# Substitutions in a Minibinder against a PilZ Domain-Containing Protein

The target is a PilZ domain-containing protein from an unclassified member of the Elusimicrobiota.

Target sequence: MSERLYDSYERKYKRASTAILLDMAPVDSLTRKSRGCIVDLSLGGMAVESETDYKMDREILLSINLPIRITGKIVRKEWNTQENLYNYGIEYTKISFFDKLRLKKYVKTLIKLLTGARS

Starting binder sequence: MTEEERLFLEILGATKDFVDDLLDEKGMTYDNVDYSKFTPLERRFIERMKVRGAKAEEIYRKYSQ

Predicted complex (target, then binder):
């Protein structure tokens, strides 16, 4: 049970802000759809800004605007008083093999093009 | 165009379309945004698209003929 799997806090340049549109819905309540903004994306989890109040430990269906579907669990929840948004840390629990391959390419692309670092 | 550049533009494309539609709906442009007309999340997308749009323009400009 790791709560600090992504390295966004230590790598000053790989974490360039992103604005990836995210559709969110609890897996047990599809009528509670909402939008979120992915601010940090990795192979094991993401950080998301959202206006919607989700409970800790809730499983969410995450749909990135390209057809990647991920089920993830909210493992960190904070309210950002400056921006009036929730900040969620989400750990992935289900992702298909092919969606994981696509996700890997997208994470590599975001790091390469937004941070200036070459890998 | 490299594969990485193409993927970057795909990742941003739907978000850009979303922000463009928000601004058009309110009769605004990136230069005259009245942020009081948008939710906090919408403002976040608008702000971040301004920053990320510069990278997209750089890619397009590189391949403009």

Every structure and every effect below is computed, the effects by comparing a structure prediction model's interface scores between designs; nothing here is measured, and whether any of these designs binds in reality is unknown.

**Trial 1.** The first trial makes two substitutions in the binder's first helix, E10G and A14S. Glu10 lies against the target's Leu66, while Ala14 only grazes Leu21 and Asn65. For E10G with A14S, predicted binding to the target is steady, and the best design so far remains the starting one. Gly10 has no lasting contact with the target, and Ser14 still only grazes Asn65. Losing the Glu10 side chain probably costs little because its one contact pairs a charged residue with a nonpolar one.

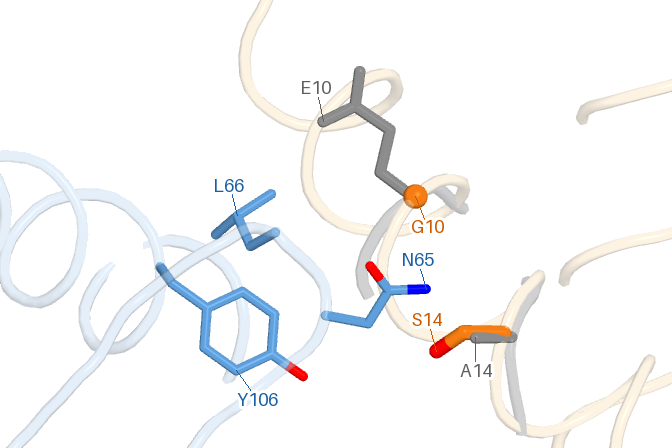
Close-up of E10G and A14S, with the old side chains in gray, the new ones in orange and the target's Asn65, Leu66 and Tyr106 in blue. Only one of the repeated predictions is pictured each time, with dashes for its possible hydrogen bonds; the text follows the consensus of the predictions, so the two can differ.

**Trial 2.** The substitution is T15W, also in helix 1. The Thr15 side chain hydrogen-bonds to the backbone of the target's Ala19 and Leu21. The T15W variant of the binder is predicted to lose affinity, so Thr15 stays. The model does not settle on a reliable placement for this variant, which leaves no new contacts to read. A likely reason is size: tryptophan is far bulkier than threonine.

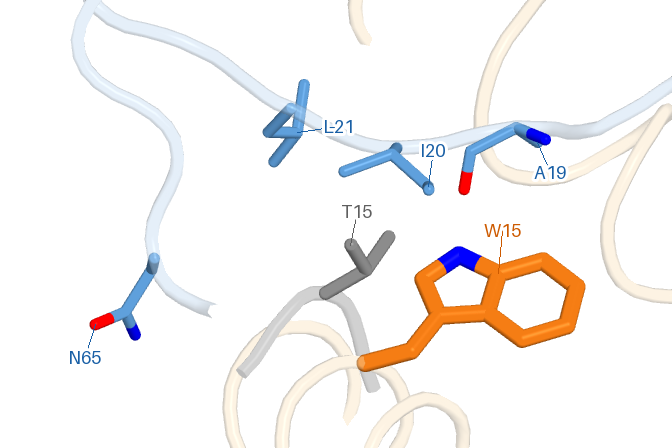
Close-up of T15W beside the target's Ala19, Ile20, Leu21 and Asn65.

**Trial 3.** Two substitutions come together, F18E in helix 1 and L41W in helix 2. Phe18 rests on the target's Leu21 and Arg35. Leu41 covers Arg35, Gly36, Glu49, Glu51 and Leu85, and its backbone hydrogen-bonds to Glu51. Relative to the best design so far, the pair is predicted to disfavor complex formation with the target, and neither change is kept. No trustworthy pose emerges, so the two effects cannot be separated. One plausible factor is the negative charge that F18E places where an aromatic ring met Leu21.

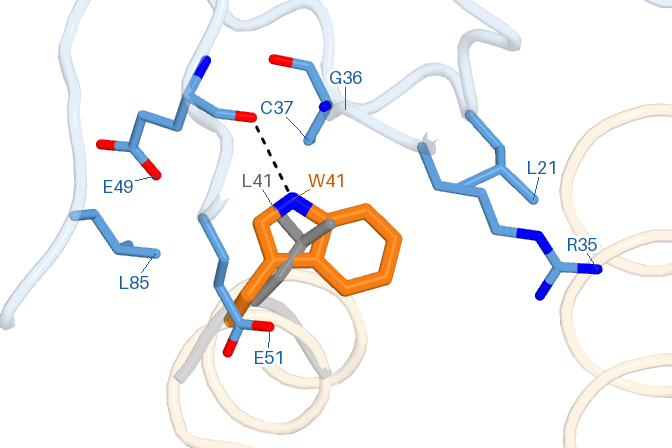
Close-up of L41W beside the target's Leu21, Arg35, Gly36, Cys37, Glu49, Glu51 and Leu85.

**Trial 4.** Position 41 is now changed alone, by L41R. The residue replaced is the same Leu41, spread over Arg35, Gly36, Glu49, Glu51 and Leu85. For L41R, predicted binding to the target is much lower, and leucine is retained. The variant's pose is again too uncertain to give contacts. The probable difficulty is a long, charged side chain in place of a compact, nonpolar one; the nearby glutamates do not appear to make up for it.

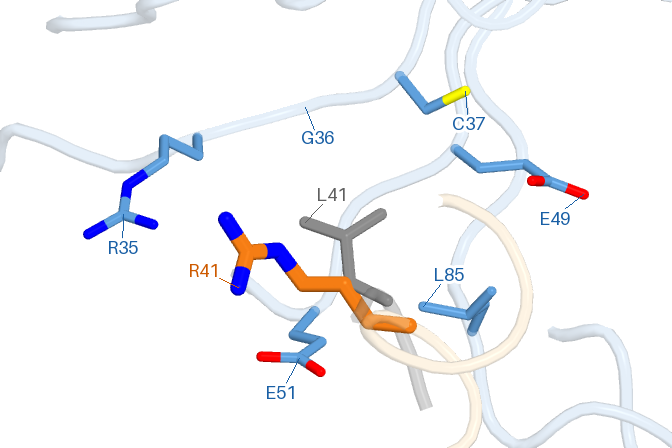
Close-up of L41R, laid onto the earlier design's pose, beside the target's Arg35, Gly36, Cys37, Glu49, Glu51 and Leu85.

**Trial 5.** The substitution is E10V, which returns to the helix 1 residue that lies against Leu66. The E10V variant of the binder is predicted to keep its affinity, and the best design so far is unchanged. Val10 makes only light contact with Asn65 and Leu66. Elsewhere, Glu4 gains a contact with Thr109, while Arg44 gives up its salt bridge with Glu83 and Arg52 its contact with Leu114. As with glycine, the identity of this side chain seems to matter little in this version of the binder.

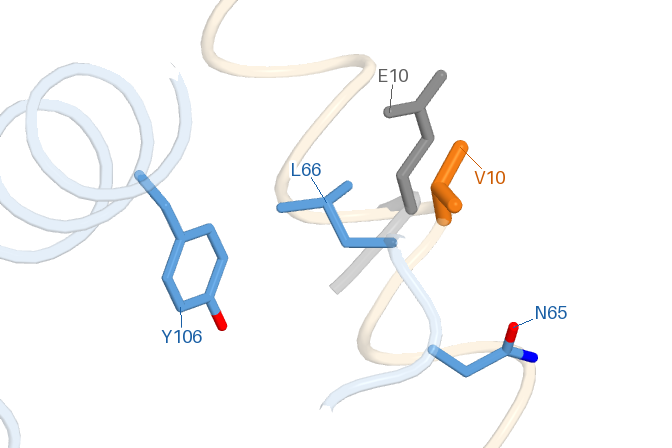
Close-up of E10V beside the target's Asn65, Leu66 and Tyr106.

**Trial 6.** The substitution is P40L, at the start of helix 2, where Pro40 sits against the target's Asn84 and Leu85. Relative to the best design so far, P40L is predicted to disfavor complex formation with the target strongly, so the proline stays. The model gives no dependable pose, and the contacts therefore offer no explanation. Leucine is itself nonpolar, so a simple loss of nonpolar character is not the answer.

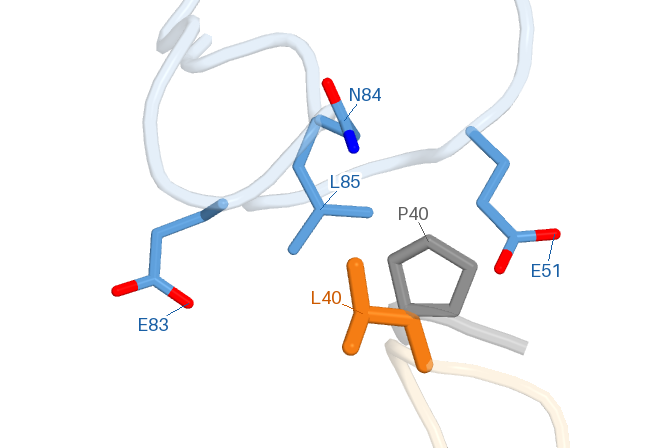
Close-up of P40L beside the target's Glu51, Glu83, Asn84 and Leu85.

**Trial 7.** Two aromatic residues change, F8Y in helix 1 and F45L in helix 2. Phe8 packs against Leu113 and Leu114 of the target, and Phe45 against Leu21, Gly36 and Cys37. For F8Y with F45L, predicted binding to the target is higher, and both substitutions are carried forward. Tyr8 now meets Leu110 and Leu113, and Leu45 keeps only Cys37. Around them, Glu10 gains a hydrogen bond to Tyr106 and Arg43 a salt bridge with Glu83, while Thr15 loses its bond to the backbone of Ala19. These new polar contacts may contribute, but the trial cannot say which substitution matters more.

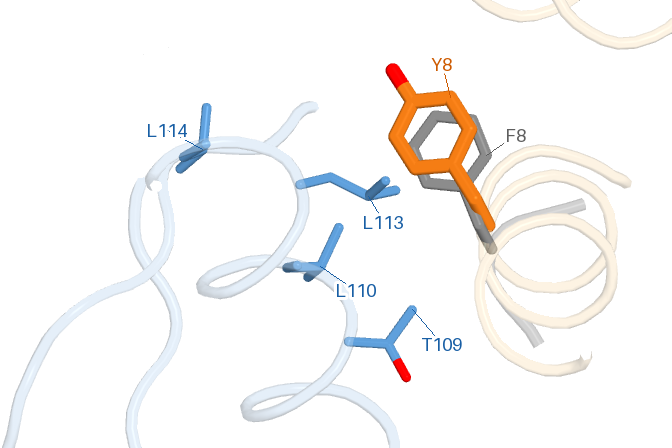
Close-up of F8Y beside the target's Thr109, Leu110, Leu113 and Leu114.

**Trial 8.** Three substitutions are made, Y8H and I11V in helix 1 and P40E in helix 2. Tyr8 touches Leu110 and Leu113; Ile11 touches Ile20, Tyr106 and Leu110; Pro40 touches Glu51, Asn84 and Leu85. The Y8H, I11V, P40E variant of the binder is predicted to lose affinity, and none of the three is kept. His8 retains only Leu113, and Val11 exchanges Leu110 for Leu66. Glu40 holds Asn84 and Leu85, and its backbone gains a hydrogen bond to Glu51. Reduced contact with Leu110 may be part of the cause, though the three effects remain mixed.

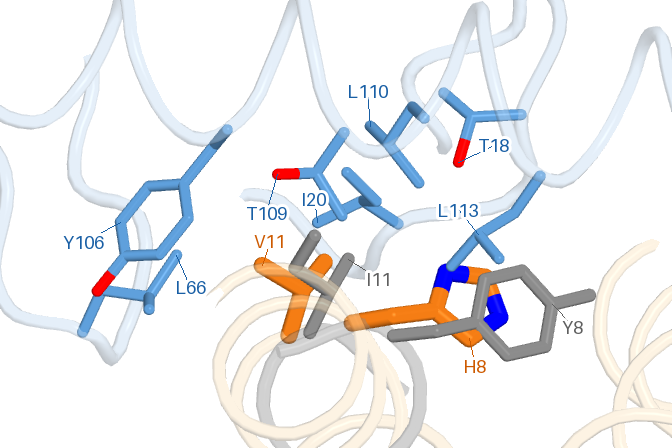
Close-up of Y8H and I11V beside the target's Thr18, Ile20, Leu66, Tyr106, Thr109, Leu110 and Leu113.

**Trial 9.** The substitutions are T39R in the loop between the helices, with P40M and R44Y in helix 2. Thr39 hydrogen-bonds to Glu51, Pro40 touches Glu51, Asn84 and Leu85, and Arg44 forms a salt bridge with Glu49 while covering Glu83 and Leu85. Relative to the best design so far, the trio is predicted to disfavor complex formation with the target, and it is set aside. Arg39 does form a salt bridge with Glu51, and the backbone of Met40 bonds to the same residue. Tyr44, however, turns to Cys37, Val39 and Glu83, and Arg48 also loses its salt bridge with Glu49. Leaving that glutamate without a positive partner is a possible reason.

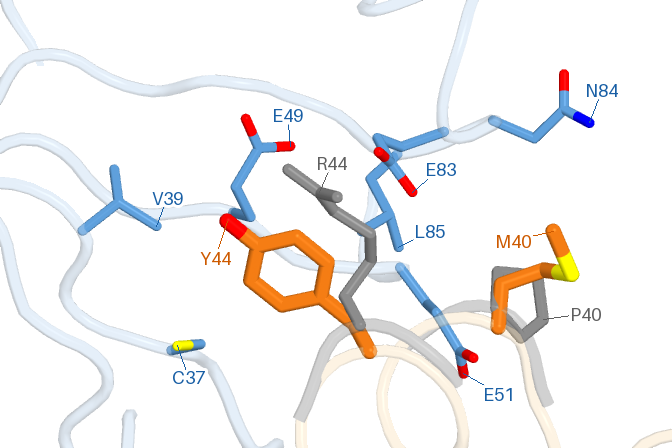
Close-up of P40M and R44Y beside the target's Cys37, Val39, Glu49, Glu51, Glu83, Asn84 and Leu85.

**Trial 10.** The substitution is R52F, in helix 2. Arg52 hydrogen-bonds to the target's Ser17 and lies against Thr18. For R52F, predicted binding to the target is much higher, and Phe52 enters the best design so far. The new ring covers Ser17, Thr18, Ala19 and Leu114. Nearby, Arg48 gives up its salt bridge with Glu49 but gains hydrogen bonds to Ser17 and to the backbone of Thr18 and Val39. The likely reason is that a nonpolar aromatic side chain suits Ala19 and Leu114 better than a charged one.

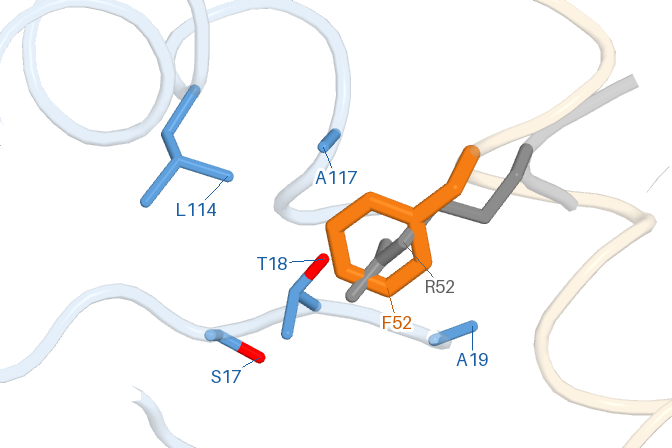
Close-up of R52F beside the target's Ser17, Thr18, Ala19, Leu114 and Ala117.

**Trial 11.** The substitutions are T15Y in helix 1 and F52M in helix 2. Thr15 touches Ile20 and Leu21 and hydrogen-bonds to the backbone of Leu21; Phe52 covers Ser17, Thr18, Ala19 and Leu114. The T15Y, F52M variant of the binder is predicted to lose much affinity, and both original residues stay. Tyr15 now meets only Ala19, and Met52 only Thr18 and Leu114. Glu10 also loses Tyr106, although Glu3 gains a salt bridge with Lys105. Reduced coverage at both positions is a reasonable explanation, but their shares are unknown.

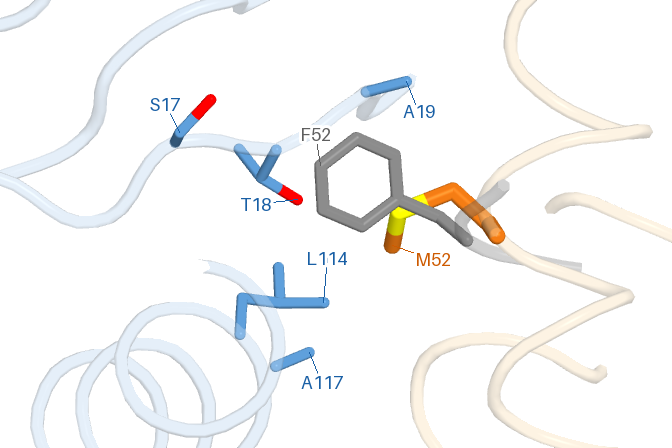
Close-up of F52M beside the target's Ser17, Thr18, Ala19, Leu114 and Ala117.

**Trial 12.** Three substitutions are made, L12I and A14P in helix 1 and P40Y in helix 2. Leu12 only brushes Thr18, Ala19 and Leu110, Ala14 sits against Asn65, and Pro40 touches Glu51, Asn84 and Leu85. Relative to the best design so far, the trio is predicted to favor complex formation with the target, and all three changes are carried forward. Ile12 now packs against Leu110, while Pro14 has only slight contact with Asn65. Tyr40 keeps Asn84 and Leu85, and its backbone hydrogen-bonds to Glu51. That bond cannot be the whole reason, since Glu40 and Met40 form it too in variants predicted to be weaker.

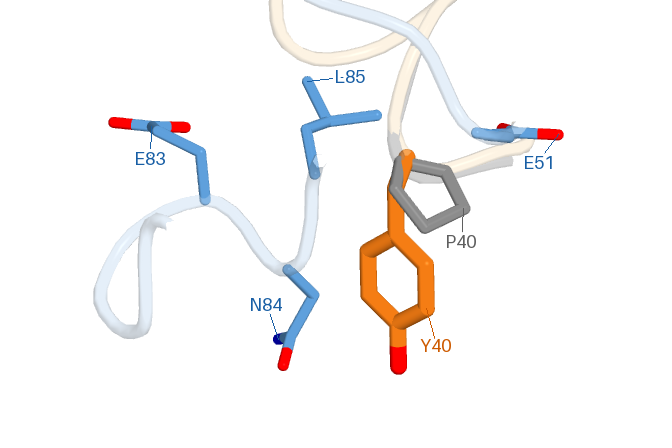
Close-up of P40Y beside the target's Glu51, Glu83, Asn84 and Leu85.

**Trial 13.** The substitution is M49F, in helix 2, where Met49 rests on the target's Ala19. For M49F, predicted binding to the target is much lower, and methionine is retained. Phe49 still touches Ala19, and Ile11 and Pro14 even gain contacts with Thr109 and Asn65. The contacts therefore do not explain the drop; a stiffer, bulkier side chain may simply fit less well here.

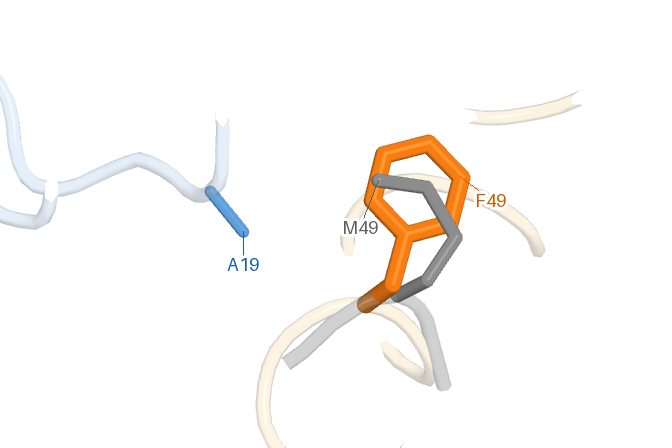
Close-up of M49F beside the target's Ala19.

**Trial 14.** The substitutions are E4R in helix 1 and F52E in helix 2. Glu4 forms a salt bridge with the target's Lys112, and Phe52 covers Ser17, Thr18, Ala19 and Leu114. The E4R, F52E variant of the binder is predicted to lose much affinity, and the best design so far stands. Arg4 reaches Thr109, Lys112 and Leu113, but brings a positive charge close to that of Lys112. Glu52 merely skims Ser17, Thr18 and Ala19. Both the like charges and the lost nonpolar cover probably hurt, in proportions the trial cannot show.

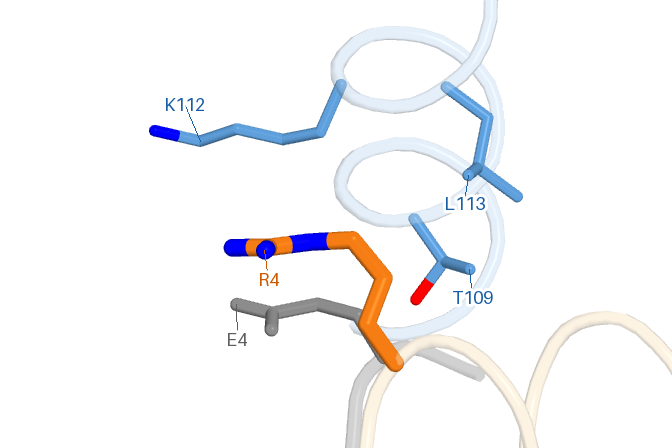
Close-up of E4R beside the target's Thr109, Lys112 and Leu113.

**Trial 15.** Now T15Y is tested alone. Thr15 touches Ile20 and Leu21, and its side chain hydrogen-bonds to the backbone of Leu21. Relative to the best design so far, T15Y is predicted to disfavor complex formation with the target strongly, and threonine stays. Tyr15 still touches Ile20 and Leu21, but its hydrogen bond moves to the backbone of Asn65, and Ile11 loses Leu66. As with tryptophan, excess bulk is the likely problem.

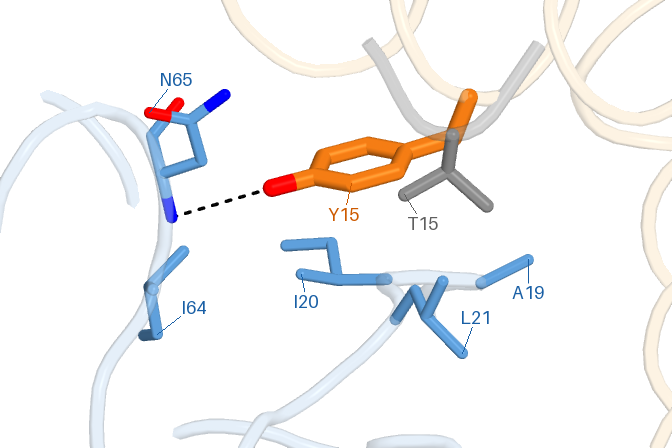
Close-up of T15Y beside the target's Ala19, Ile20, Leu21, Ile64 and Asn65.

**Trial 16.** The substitution is F52R, which restores the starting residue at a position where Phe52 covers Ser17, Thr18, Ala19 and Leu114. For F52R, predicted binding to the target is lower, and phenylalanine is kept. Arg52 hydrogen-bonds to Ser17 and touches Thr18, but no longer reaches Ala19 or Leu114, and Lys55 loses Leu113. The hydrogen bond apparently does not repay the lost nonpolar contact.

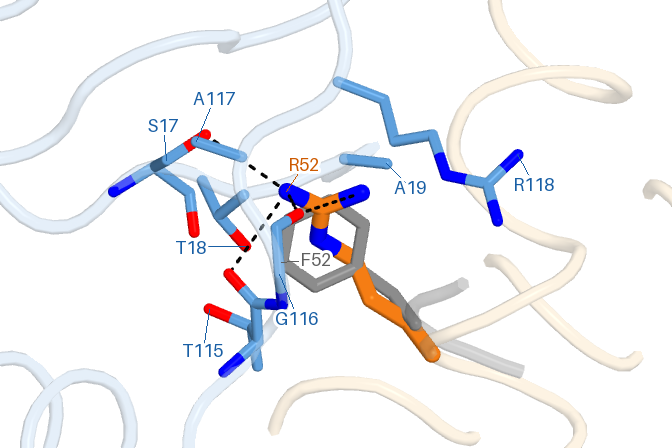
Close-up of F52R beside the target's Ser17, Thr18, Ala19, Thr115, Gly116, Ala117 and Arg118.

**Trial 17.** The same phenylalanine is replaced by a flexible, nonpolar residue in F52M. The F52M variant of the binder is predicted to lose affinity, and Phe52 remains. Met52 keeps Thr18 and Leu114 but gives up Ser17 and Ala19, although Arg48 gains a contact with Ala19. Nonpolar character alone seems not to be enough; the breadth of the aromatic ring probably matters as well.

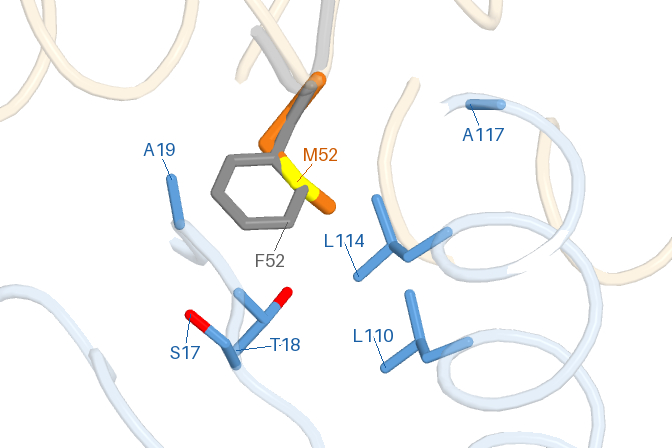
Close-up of F52M beside the target's Ser17, Thr18, Ala19, Leu110, Leu114 and Ala117.

**Trial 18.** Three substitutions are made, E10K in helix 1 with L41Y and L45F in helix 2. Glu10 hydrogen-bonds to Tyr106; Leu41 covers Arg35, Gly36, Cys37 and Glu51, with a backbone hydrogen bond to Glu51; Leu45 touches Cys37. Relative to the best design so far, the trio is predicted to disfavor complex formation with the target strongly, and none is kept. Lys10 shifts to Leu66, Tyr41 loses Cys37, and Phe45 adds Ile20 and Leu21. The hydrogen bonds to Glu51 from Thr39 and from the backbones of residues 40 and 41 all disappear, which may account for part of the loss.

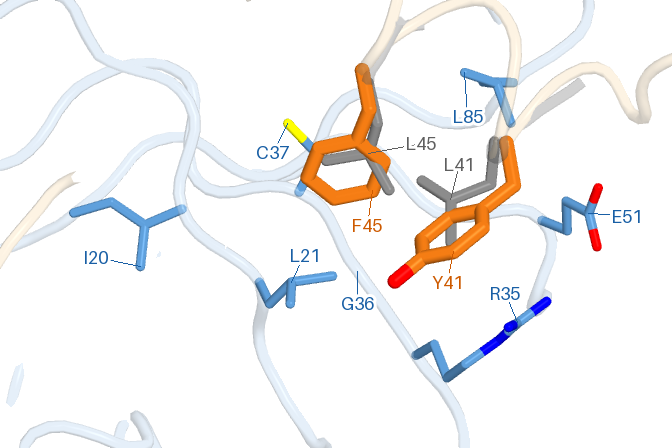
Close-up of L41Y and L45F beside the target's Ile20, Leu21, Arg35, Gly36, Cys37, Glu51 and Leu85.

The best design overall is the one reached in Trial 12. It carries F8Y, L12I, A14P, P40Y, F45L and R52F, and its predicted binding is much higher than that of the starting design.

Final binder sequence: MTEEERLYLEIIGPTKDFVDDLLDEKGMTYDNVDYSKFTYLERRLIERMKVFGAKAEEIYRKYSQ

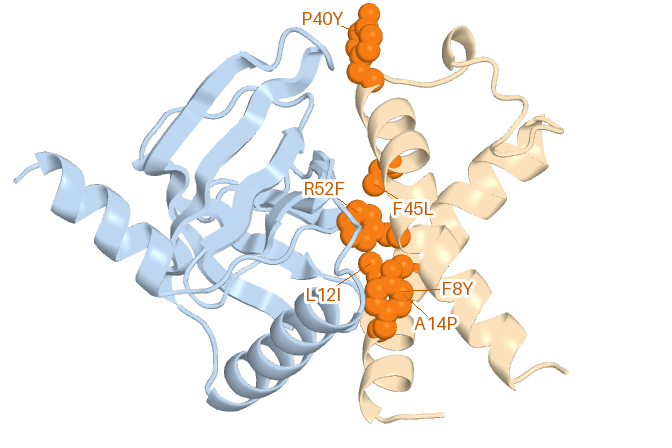
The whole final complex, with the target in pale blue, the binder in pale orange and the side chains that differ from the start as orange spheres.

## What this target wants from a binder

The clearest lesson is at position 52. The predictions favor a broad, nonpolar aromatic side chain over Ser17, Thr18, Ala19 and Leu114 of the target; arginine and methionine are each weaker there when tested alone, and glutamate appears only in a much weaker pair.

Position 15 favors a small, polar threonine beside Ile20 and Leu21, and bulky aromatics are best avoided. Position 41 favors leucine near Arg35, Gly36 and Glu51. Arginine alone is strongly disfavored, while tryptophan and tyrosine fail only in company. Position 49 favors methionine over phenylalanine against Ala19.

Charge matters at the edges. Glu4 suits Lys112, and Arg44 suits Glu49 and Glu83, although replacements at both positions were tried only in combination. Arg48, never varied, offers hydrogen bonds to Ser17, Thr18 and Val39.

Other preferences are less certain. Tyr8, Ile12, Pro14, Tyr40 and Leu45 belong to the best design, but they arrived in groups, so their separate value is unknown. At position 40, leucine alone is strongly disfavored. Position 10 tolerates valine in the starting design, and glycine alongside A14S, but its glutamate later bonds to Tyr106, so that tolerance may not carry over to the final design.